The target is UPF0434 protein SCNRRL3882_5518.

Target sequence: MKPDDPLLKILACPLDKGPLHLLAEEAGQEEALYNPRLRRRYPIVDGIPQLLPSSGEQVPDDEHEELLQRMAP

Starting antibody Fv, numbered sequentially along each chain: VH: QVQLVQSGAEVKKPGSSVKVSCKASGGTYDIIQDSWVRQAPGQGLEYLGEVEWVRLFPNYNKKFKGRVTITADKSTSTAYMELSSLRSEDTAVYYCARHVRNLAYPDKESYYWGQGTMVTVSS VL: DVVMTQSPLSLPVTLGQPASISCRSSQSVLDSKGYSYLNWFQQRPGQSPRRLIYKASIRDSGVPDRFSGSGSGTDFTLKISRVEAEDVGVYYCMQTFFVPSTFGQGTKLEIK

Co-folded model of the target and the binder:
């Protein structure tokens, strides 16, 4: 998924309905969608965002700091 | 060794705003996150929000319904917390706190507190 | 919000005796890697807080080894093996797993 993908403008977090940010794939880390407000991470499986509330993972505060650095502008 | 120095005590009227500063000195770190915590007289600690310095991305306790604005200025090494629409129940000591790490030692972290800033809201 | 409940709220202790403070969270603060995001702070009279323990059991730099933390998920304990006069103050637990971070009510430790 590219940082300028038009889907990013319409995708919303299932919990707070706010915007999601792309975490681009890096060495050893898979791409995902991130809610930095609630610290929820949603997987992208075969190019398909997994946006059920149960598909999200809570991100602890120390990992949040690292994910902020990975977020696309 | 980090030192956090906060701005001085303030007396405010209900409905006004206050902006507290927190200037950092000492130490160089790759990851810096500043949090704001308050303590009403005789009460416990309450989290207001935070800012991470690389992205300057704030996070807020939604209890305050957008009354809190947290910012950081890299050029002066200073973080700010502004609380608007002040009420008498906002009377408290406001603390900044800093969580730091270096990427060379990712499992070691340090946590520092400012001296606190008394904000009194009275009519 | 995650509610953090401390017990006791007031803790008188004789010098040289052990002290124990309980903290319970309303939701598990355990991540998938097995870390619990639970901090302990000390606030001496008239001072800013100081972190003692993070990730439930890791002692912060410069904290005496008479302080130890234990527990996982929802139930946590701070122990002081032998209380000294300088340990007087209020102790807070805080979770940092969920937004917003939340504190316990505090436990006031006093010397009898």
């Amino acid at each position: 998924m590219k940082p300028d993908d038009p889907l990013l403008k319409i995708l919303a977090c299932p919990l707070d309905k706010g915007p999601l940010h792309l975490l681009a794939e890096e060495a050893g880390q898979e791409e995902a969608l991130y809610n930095p407000r609630l610290r929820r991470r949603y997987p992208i499986v075969d190019g398909i965002p997994q946006l059920l509330p149960s598909s999200g993972e809570q991100v602890p505060d120390d990992e949040h700091e690292e994910l902020l650095q990975r977020m696309a502008p | 060794q980090v030192q956090l120095v906060q701005s001085g005590a303030e007396v405010k009227k209900p409905g006004s705003s206050v902006k507290v500063s927190c200037k950092a000195s000492g130490g160089t770190y790759d990851i810096i996150q500043d949090s704001w915590v308050r303590q009403a007289p005789g009460q416990g600690l309450e989290y207001l929000g935070e800012v991470e310095w690389v992205r300057l991305f704030p996070n807020y306790n939604k209890k305050f319904k957008g009354r809190v604005t947290i910012t950081a200025d890299k050029s002066t090494s200073t973080a700010y917390m502004e609380l608007s629409s002040l009420r008498s129940e906002d009377t408290a000591v406001y603390y900044c706190a800093r969580h730091v790490r270096n990427l060379a030692y990712p499992d070691k972290e340090s946590y520092y507190w400012g001296q606190g800033t008394m904000v009194t809201v009275s009519s | 919000d995650v509610v953090m409940t401390q017990s006791p709220l007031s803790l008188p202790v004789t010098l040289g005796q052990p002290a124990s403070i309980s903290c319970r969270s309303s939701q598990s603060v355990l991540d998938s890697k097995g870390y619990s995001y639970l901090n302990w702070f000390q606030q001496r009279p008239g001072q800013s807080p100081r972190r003692l323990i993070y990730k439930a059991s890791i002692r912060d730099s410069g904290v005496p080894d008479r302080f130890s933390g234990s527990g996982s998920g929802t139930d946590f304990t701070l122990k002081i093996s032998r209380v000294e006069a300088e340990d007087v103050g209020v102790y807070y637990c805080m979770q940092t797993f969920f937004v917003p971070s939340t504190f316990g009510q505090g436990t006031k430790l006093e010397i009898k």

All structures and binding effects here are computed estimates, untested by experiment.

## Mutant 1: L:Ser32 to Pro

With proline in place of L:Ser32 in CDR-L1, the antibody is predicted to bind far worse than the starting design, which remains the baseline. (H: and L: mark heavy- and light-chain residues; target residues have no prefix.) The serine hydrogen-bonds to Glu57. Proline lacks that hydroxyl and could distort the loop, but the mutant cannot be placed reliably on the target, so the cause is uncertain.

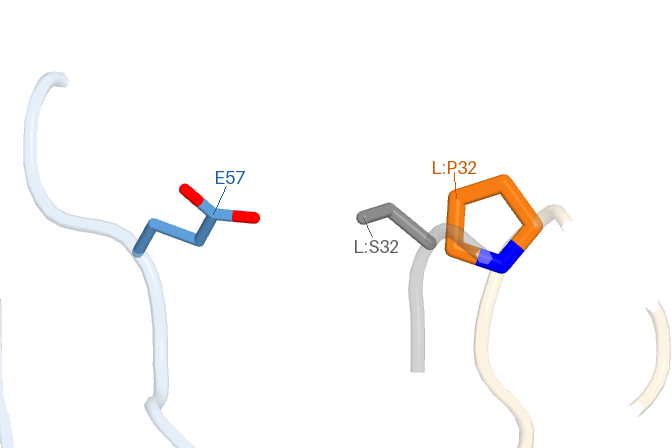
Proline in place of L:Ser32 near Glu57, overlaid on the baseline pose, with the old side chain gray, the new one orange and the target blue. Throughout, dashed lines are the polar contacts of just the one model drawn; some don't hold up in repeat predictions, and the text doesn't count them.

## Mutant 2: H:Arg55 to Lys

For lysine in place of H:Arg55 in CDR-H2, predicted affinity is essentially flat, and the baseline stands. Arginine rests against Leu68 and Met71 and hydrogen-bonds to their backbones. Lysine keeps only the packing against Leu68, which suggests those bonds are dispensable.

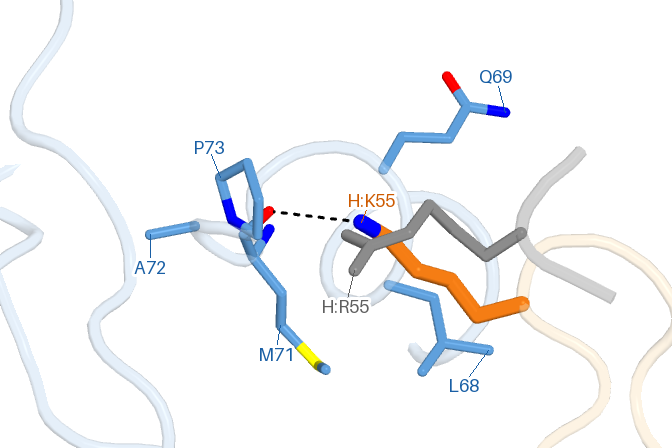
Lysine in place of H:Arg55, beside Leu68 and Met71.

## Mutant 3: H:Ile31 to Asp

Aspartate in place of H:Ile31 in CDR-H1 leaves a far weaker predicted binder and is dropped. Isoleucine lies against Glu65, so the swap probably brings two negative charges together. No dependable pose emerges to confirm this.

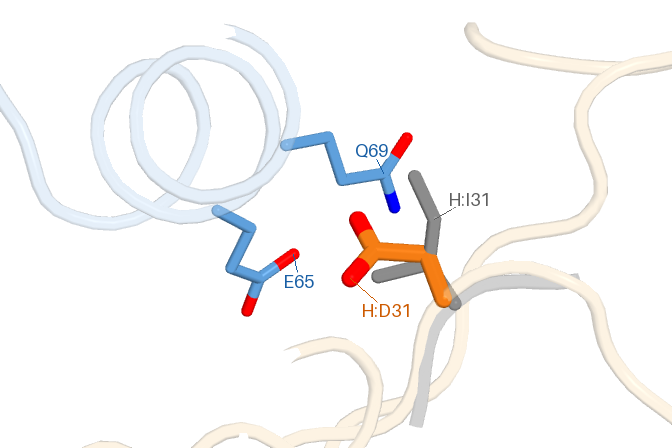
Aspartate in place of H:Ile31, overlaid on the baseline pose near Glu65 and Gln69.

## Mutant 4: H:Glu52 to Val

The mutant with valine in place of H:Glu52 in CDR-H2 is predicted to bind far better and becomes the baseline. Glutamate touches Leu68, whereas valine fits against both Leu68 and Glu65 on the target's helix. Removing a negative charge near Glu65 while giving Leu68 a nonpolar partner plausibly explains the gain. Elsewhere, H:Asn59 adds a hydrogen bond to the Arg37 backbone, although some heavy-chain contacts with Glu65 and Glu66 disappear.

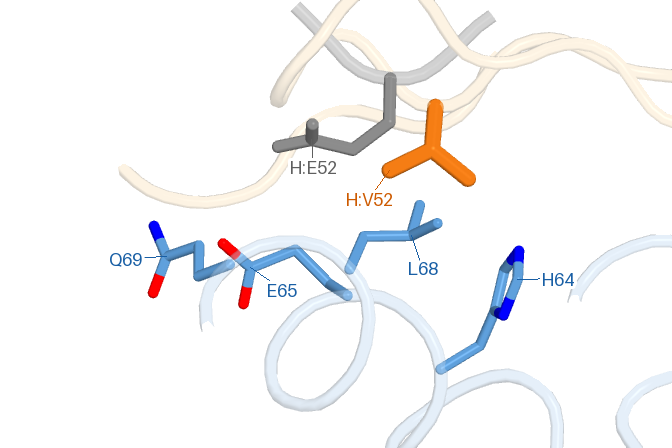
Valine in place of H:Glu52, beside Glu65 and Leu68.

## Mutant 5: H:Ile31 to Tyr

Computed affinity holds about level with tyrosine in place of H:Ile31, so isoleucine stays. Both lean on Glu65. Taken with the aspartate result, this suggests the position tolerates bulk more readily than negative charge.

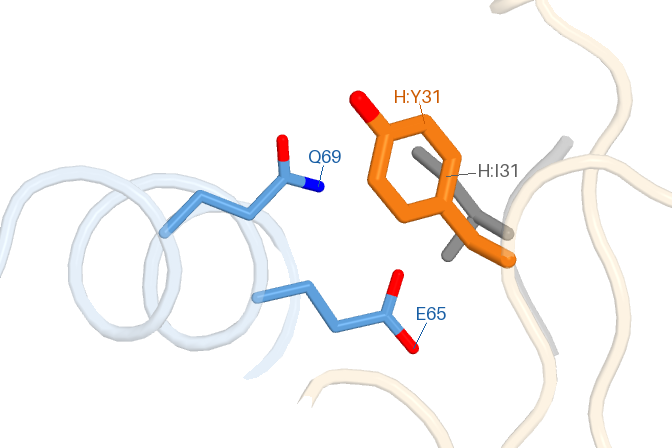
Tyrosine in place of H:Ile31, near Glu65 and Gln69.

## Mutant 6: H:Arg55 to Tyr

Tyrosine in place of H:Arg55 makes a weaker predicted binder and is set aside. The ring meets Leu68 and Gln69, but arginine's hydrogen bonds to the target backbone go, as does the contact between H:Val54 and Gln69. Since lysine gives up the same bonds without evident cost, positive charge or flexibility may be what matters.

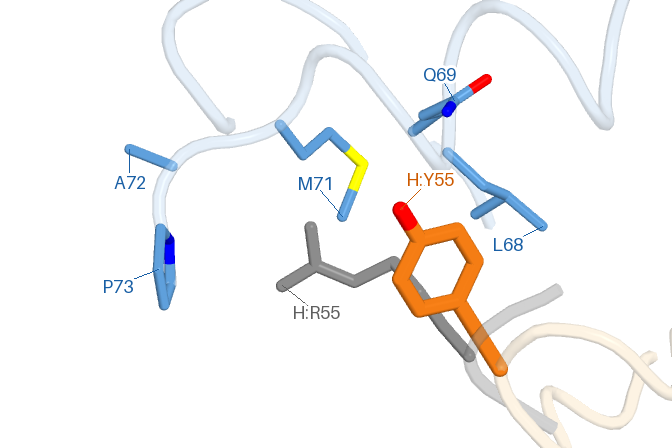
Tyrosine in place of H:Arg55, with Leu68, Gln69 and Met71.

## Mutant 7: H:Gln33 to Thr

With threonine in place of H:Gln33 in CDR-H1, the antibody is expected to bind about as well as before. Glutamine only grazes Asp61, while threonine hydrogen-bonds to Glu65, and H:Arg101 regains a salt bridge to Glu66. The added contacts bring no clear benefit, and the baseline is unchanged.

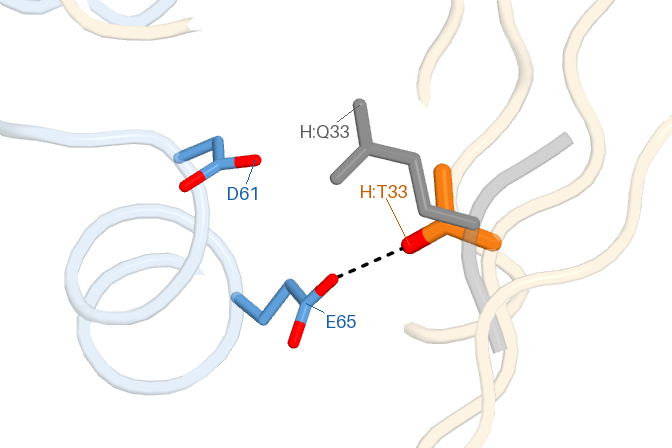
Threonine in place of H:Gln33, near Asp61 and Glu65.

## Mutant 8: H:His99 to Arg

Predicted affinity goes up with arginine in place of H:His99 in CDR-H3, and the swap joins H:Val52 in the baseline. By this stage the histidine has no stable contact with the target. Arginine forms salt bridges with Asp61 and Glu65, so its longer reach and dependable positive charge appear to suit this acidic helix.

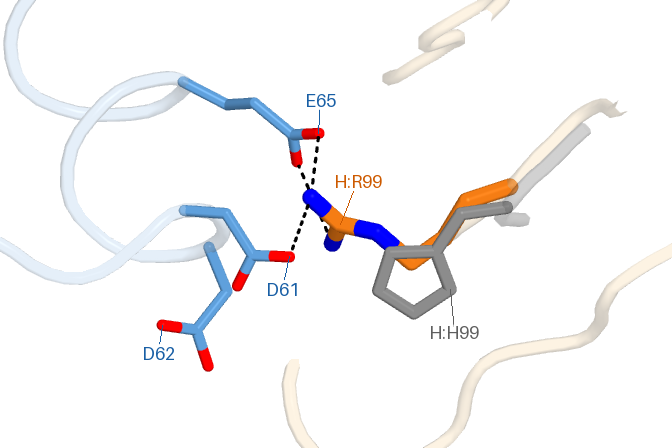
Arginine in place of H:His99, with Asp61, Asp62 and Glu65.

## Mutant 9: H:Leu103 to Phe

Phenylalanine in place of H:Leu103 in CDR-H3 leaves a comparable predicted binder and is not adopted. Leucine makes no lasting contact, while the ring reaches Gln69. Touching that polar side chain may bury too little nonpolar surface to matter.

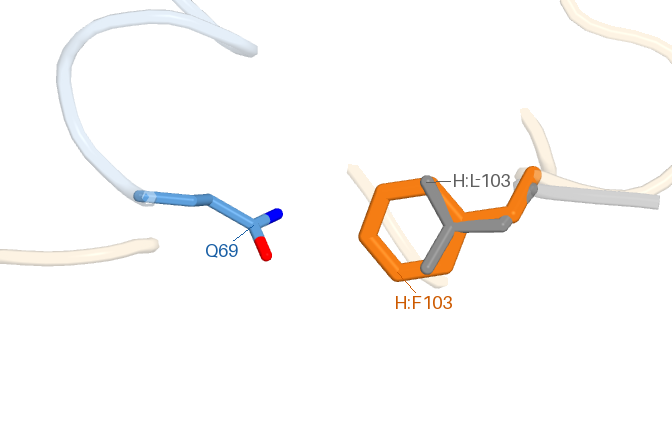
Phenylalanine in place of H:Leu103, beside Gln69.

## Mutant 10: H:Gln33 to Glu

The mutant with glutamate in place of H:Gln33 is predicted to bind much like the baseline, which stands. Glutamine now just brushes Glu65, and glutamate puts a like charge near both it and Asp61. The light chain loses hydrogen bonds to Glu57 and Asp62, but a new salt bridge from H:Arg99 to Asp62 may compensate.

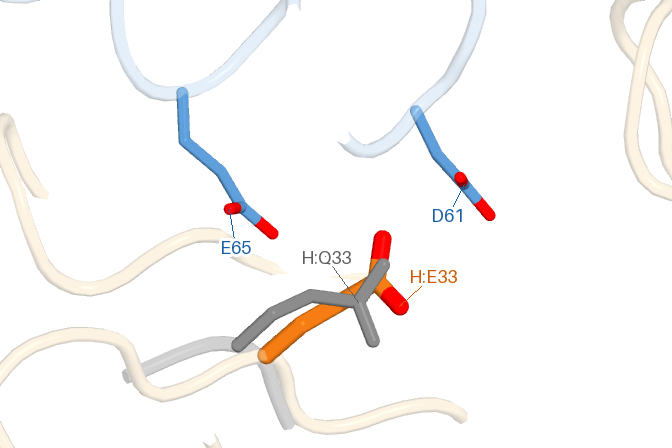
Glutamate in place of H:Gln33, near Asp61 and Glu65.

## Mutant 11: H:Gln33 to Tyr

For tyrosine in place of H:Gln33, modeled affinity is roughly flat, so glutamine is retained. Where glutamine hardly reaches Glu65, tyrosine packs against it and hydrogen-bonds to the Asp61 and Glu65 backbones. However, H:Arg99 and H:Arg101 lose their salt bridges to Glu65, with H:Arg99 gaining one to Asp62. The changes seem to cancel.

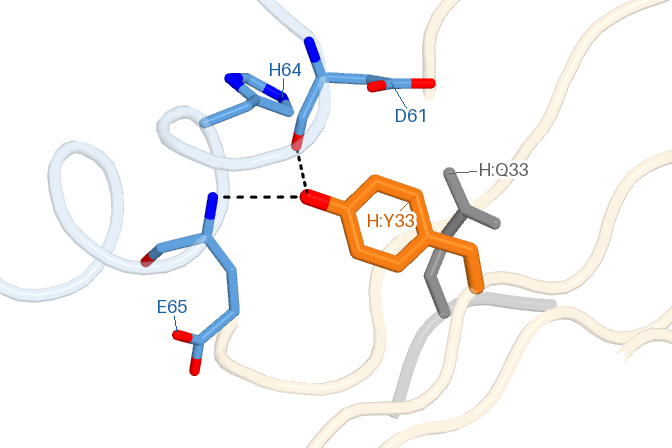
Tyrosine in place of H:Gln33, with Asp61, His64 and Glu65.

## Mutant 12: H:Phe57 to Trp

Tryptophan in place of H:Phe57 in CDR-H2 yields a stronger predicted binder and is carried into the baseline. Phenylalanine contacts Pro36, Arg37 and Leu68, and tryptophan trades Arg37 for Met71. The larger ring probably spans this nonpolar patch between loop and helix more fully.

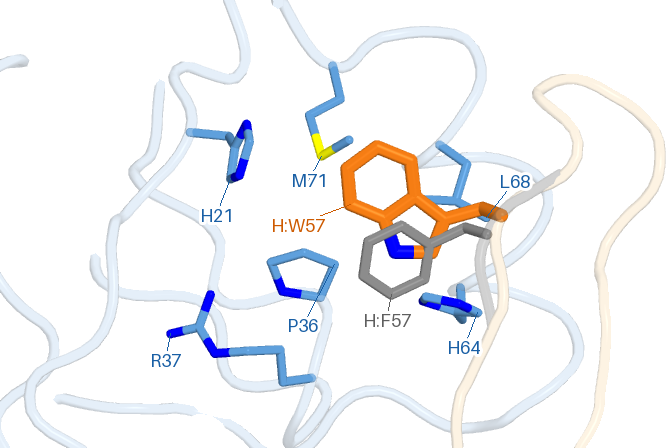
Tryptophan in place of H:Phe57, among Pro36, Arg37, Leu68 and Met71.

## Mutant 13: H:Glu50 to Tyr

With tyrosine in place of H:Glu50 in CDR-H2, the antibody is predicted to bind far worse, and the swap is dropped. Glutamate only skims His64, while tyrosine hydrogen-bonds to Arg39 and Asp61. Yet H:Val52 loses Leu68, H:Trp57 loses Met71, and H:Asn59 loses its bond to the Pro36 backbone. The bulky ring may push its neighbors out of more valuable contacts.

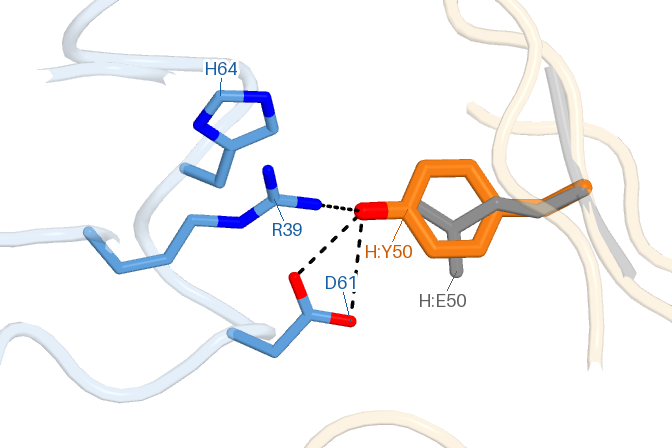
Tyrosine in place of H:Glu50 near Arg39, Asp61 and His64, with the baseline binder overlaid on the new pose.

## Mutant 14: L:Phe98 to Ala

Computed affinity falls sharply with alanine in place of L:Phe98 in CDR-L3, so the baseline holds. Both residues touch Gln58, but the mutant loses the hydrogen bonds from L:Ser32 to Glu57 and from L:Tyr37 to Asp62. The ring may help seat the light chain in a way a methyl group cannot.

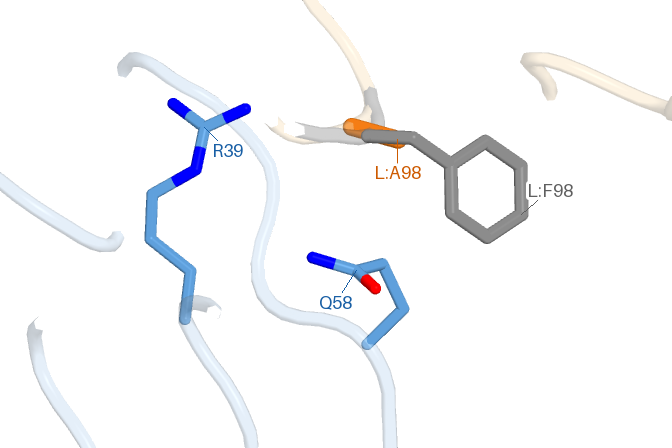
Alanine in place of L:Phe98, near Arg39 and Gln58.

## Mutant 15: H:Lys108 to Gly

Glycine in place of H:Lys108 in CDR-H3 leaves a binder of similar predicted strength and is not kept. Neither residue engages the target consistently, which likely explains the indifference.

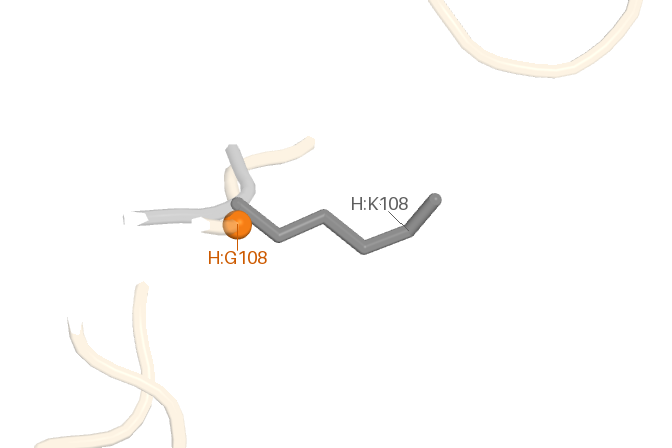
Glycine in place of H:Lys108, with no target residue near enough to draw.

## Mutant 16: L:Phe98 to Glu

The mutant with glutamate in place of L:Phe98 is expected to bind far worse, and phenylalanine stays. Contact with Gln58 persists, but H:Arg55 loses its bond to the Leu68 backbone and H:Arg101 its salt bridge to Glu66, even as H:Glu50 pairs with Arg39. As with alanine, losing the aromatic bulk may unsettle the wider interface.

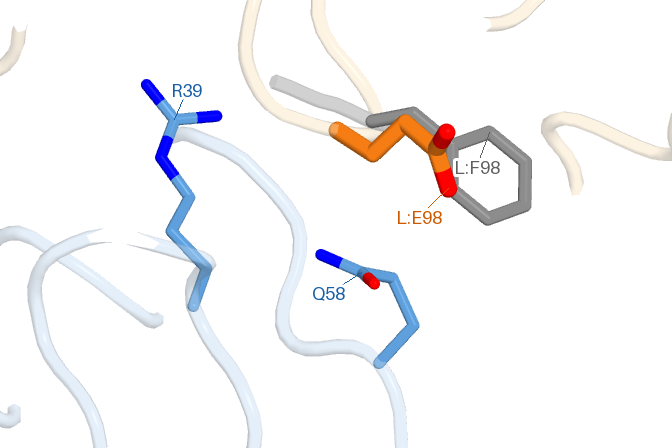
Glutamate in place of L:Phe98, near Arg39 and Gln58.

## What the predictions favor

The best design combines H:Val52, H:Trp57 and H:Arg99. It has a confidently modeled interface and is predicted to bind far better than the start.

Its sequence: VH: QVQLVQSGAEVKKPGSSVKVSCKASGGTYDIIQDSWVRQAPGQGLEYLGEVVWVRLWPNYNKKFKGRVTITADKSTSTAYMELSSLRSEDTAVYYCARRVRNLAYPDKESYYWGQGTMVTVSS VL: DVVMTQSPLSLPVTLGQPASISCRSSQSVLDSKGYSYLNWFQQRPGQSPRRLIYKASIRDSGVPDRFSGSGSGTDFTLKISRVEAEDVGVYYCMQTFFVPSTFGQGTKLEIK

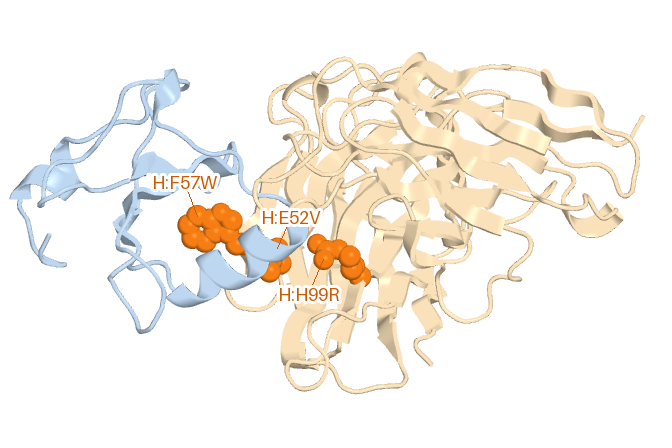
The whole final complex, with the target pale blue, the binder pale orange and side chains changed from the start as orange spheres.

The predictions favor long, positive side chains at H:99 and H:101 against the acidic helix bearing Asp61, Asp62, Glu65 and Glu66, where L:Lys55 adds a salt bridge. Around Pro36, Leu68 and Met71, they favor a small nonpolar residue at H:52, a large aromatic at H:57, and arginine or lysine at H:55. Isoleucine or tyrosine serves at H:31. On the light chain, they favor keeping L:Ser32 at Glu57 and L:Phe98 at Gln58. The main chain of L:Thr96 and L:Phe97 also hydrogen-bonds to Arg39, though no swap probes these residues.

The swaps tried at H:33, H:103 and H:108 change little, and extra contacts alone do not ensure better predicted binding. The models argue against aspartate at H:31, tyrosine at H:50 or H:55, proline at L:32, and a small or acidic side chain at L:98.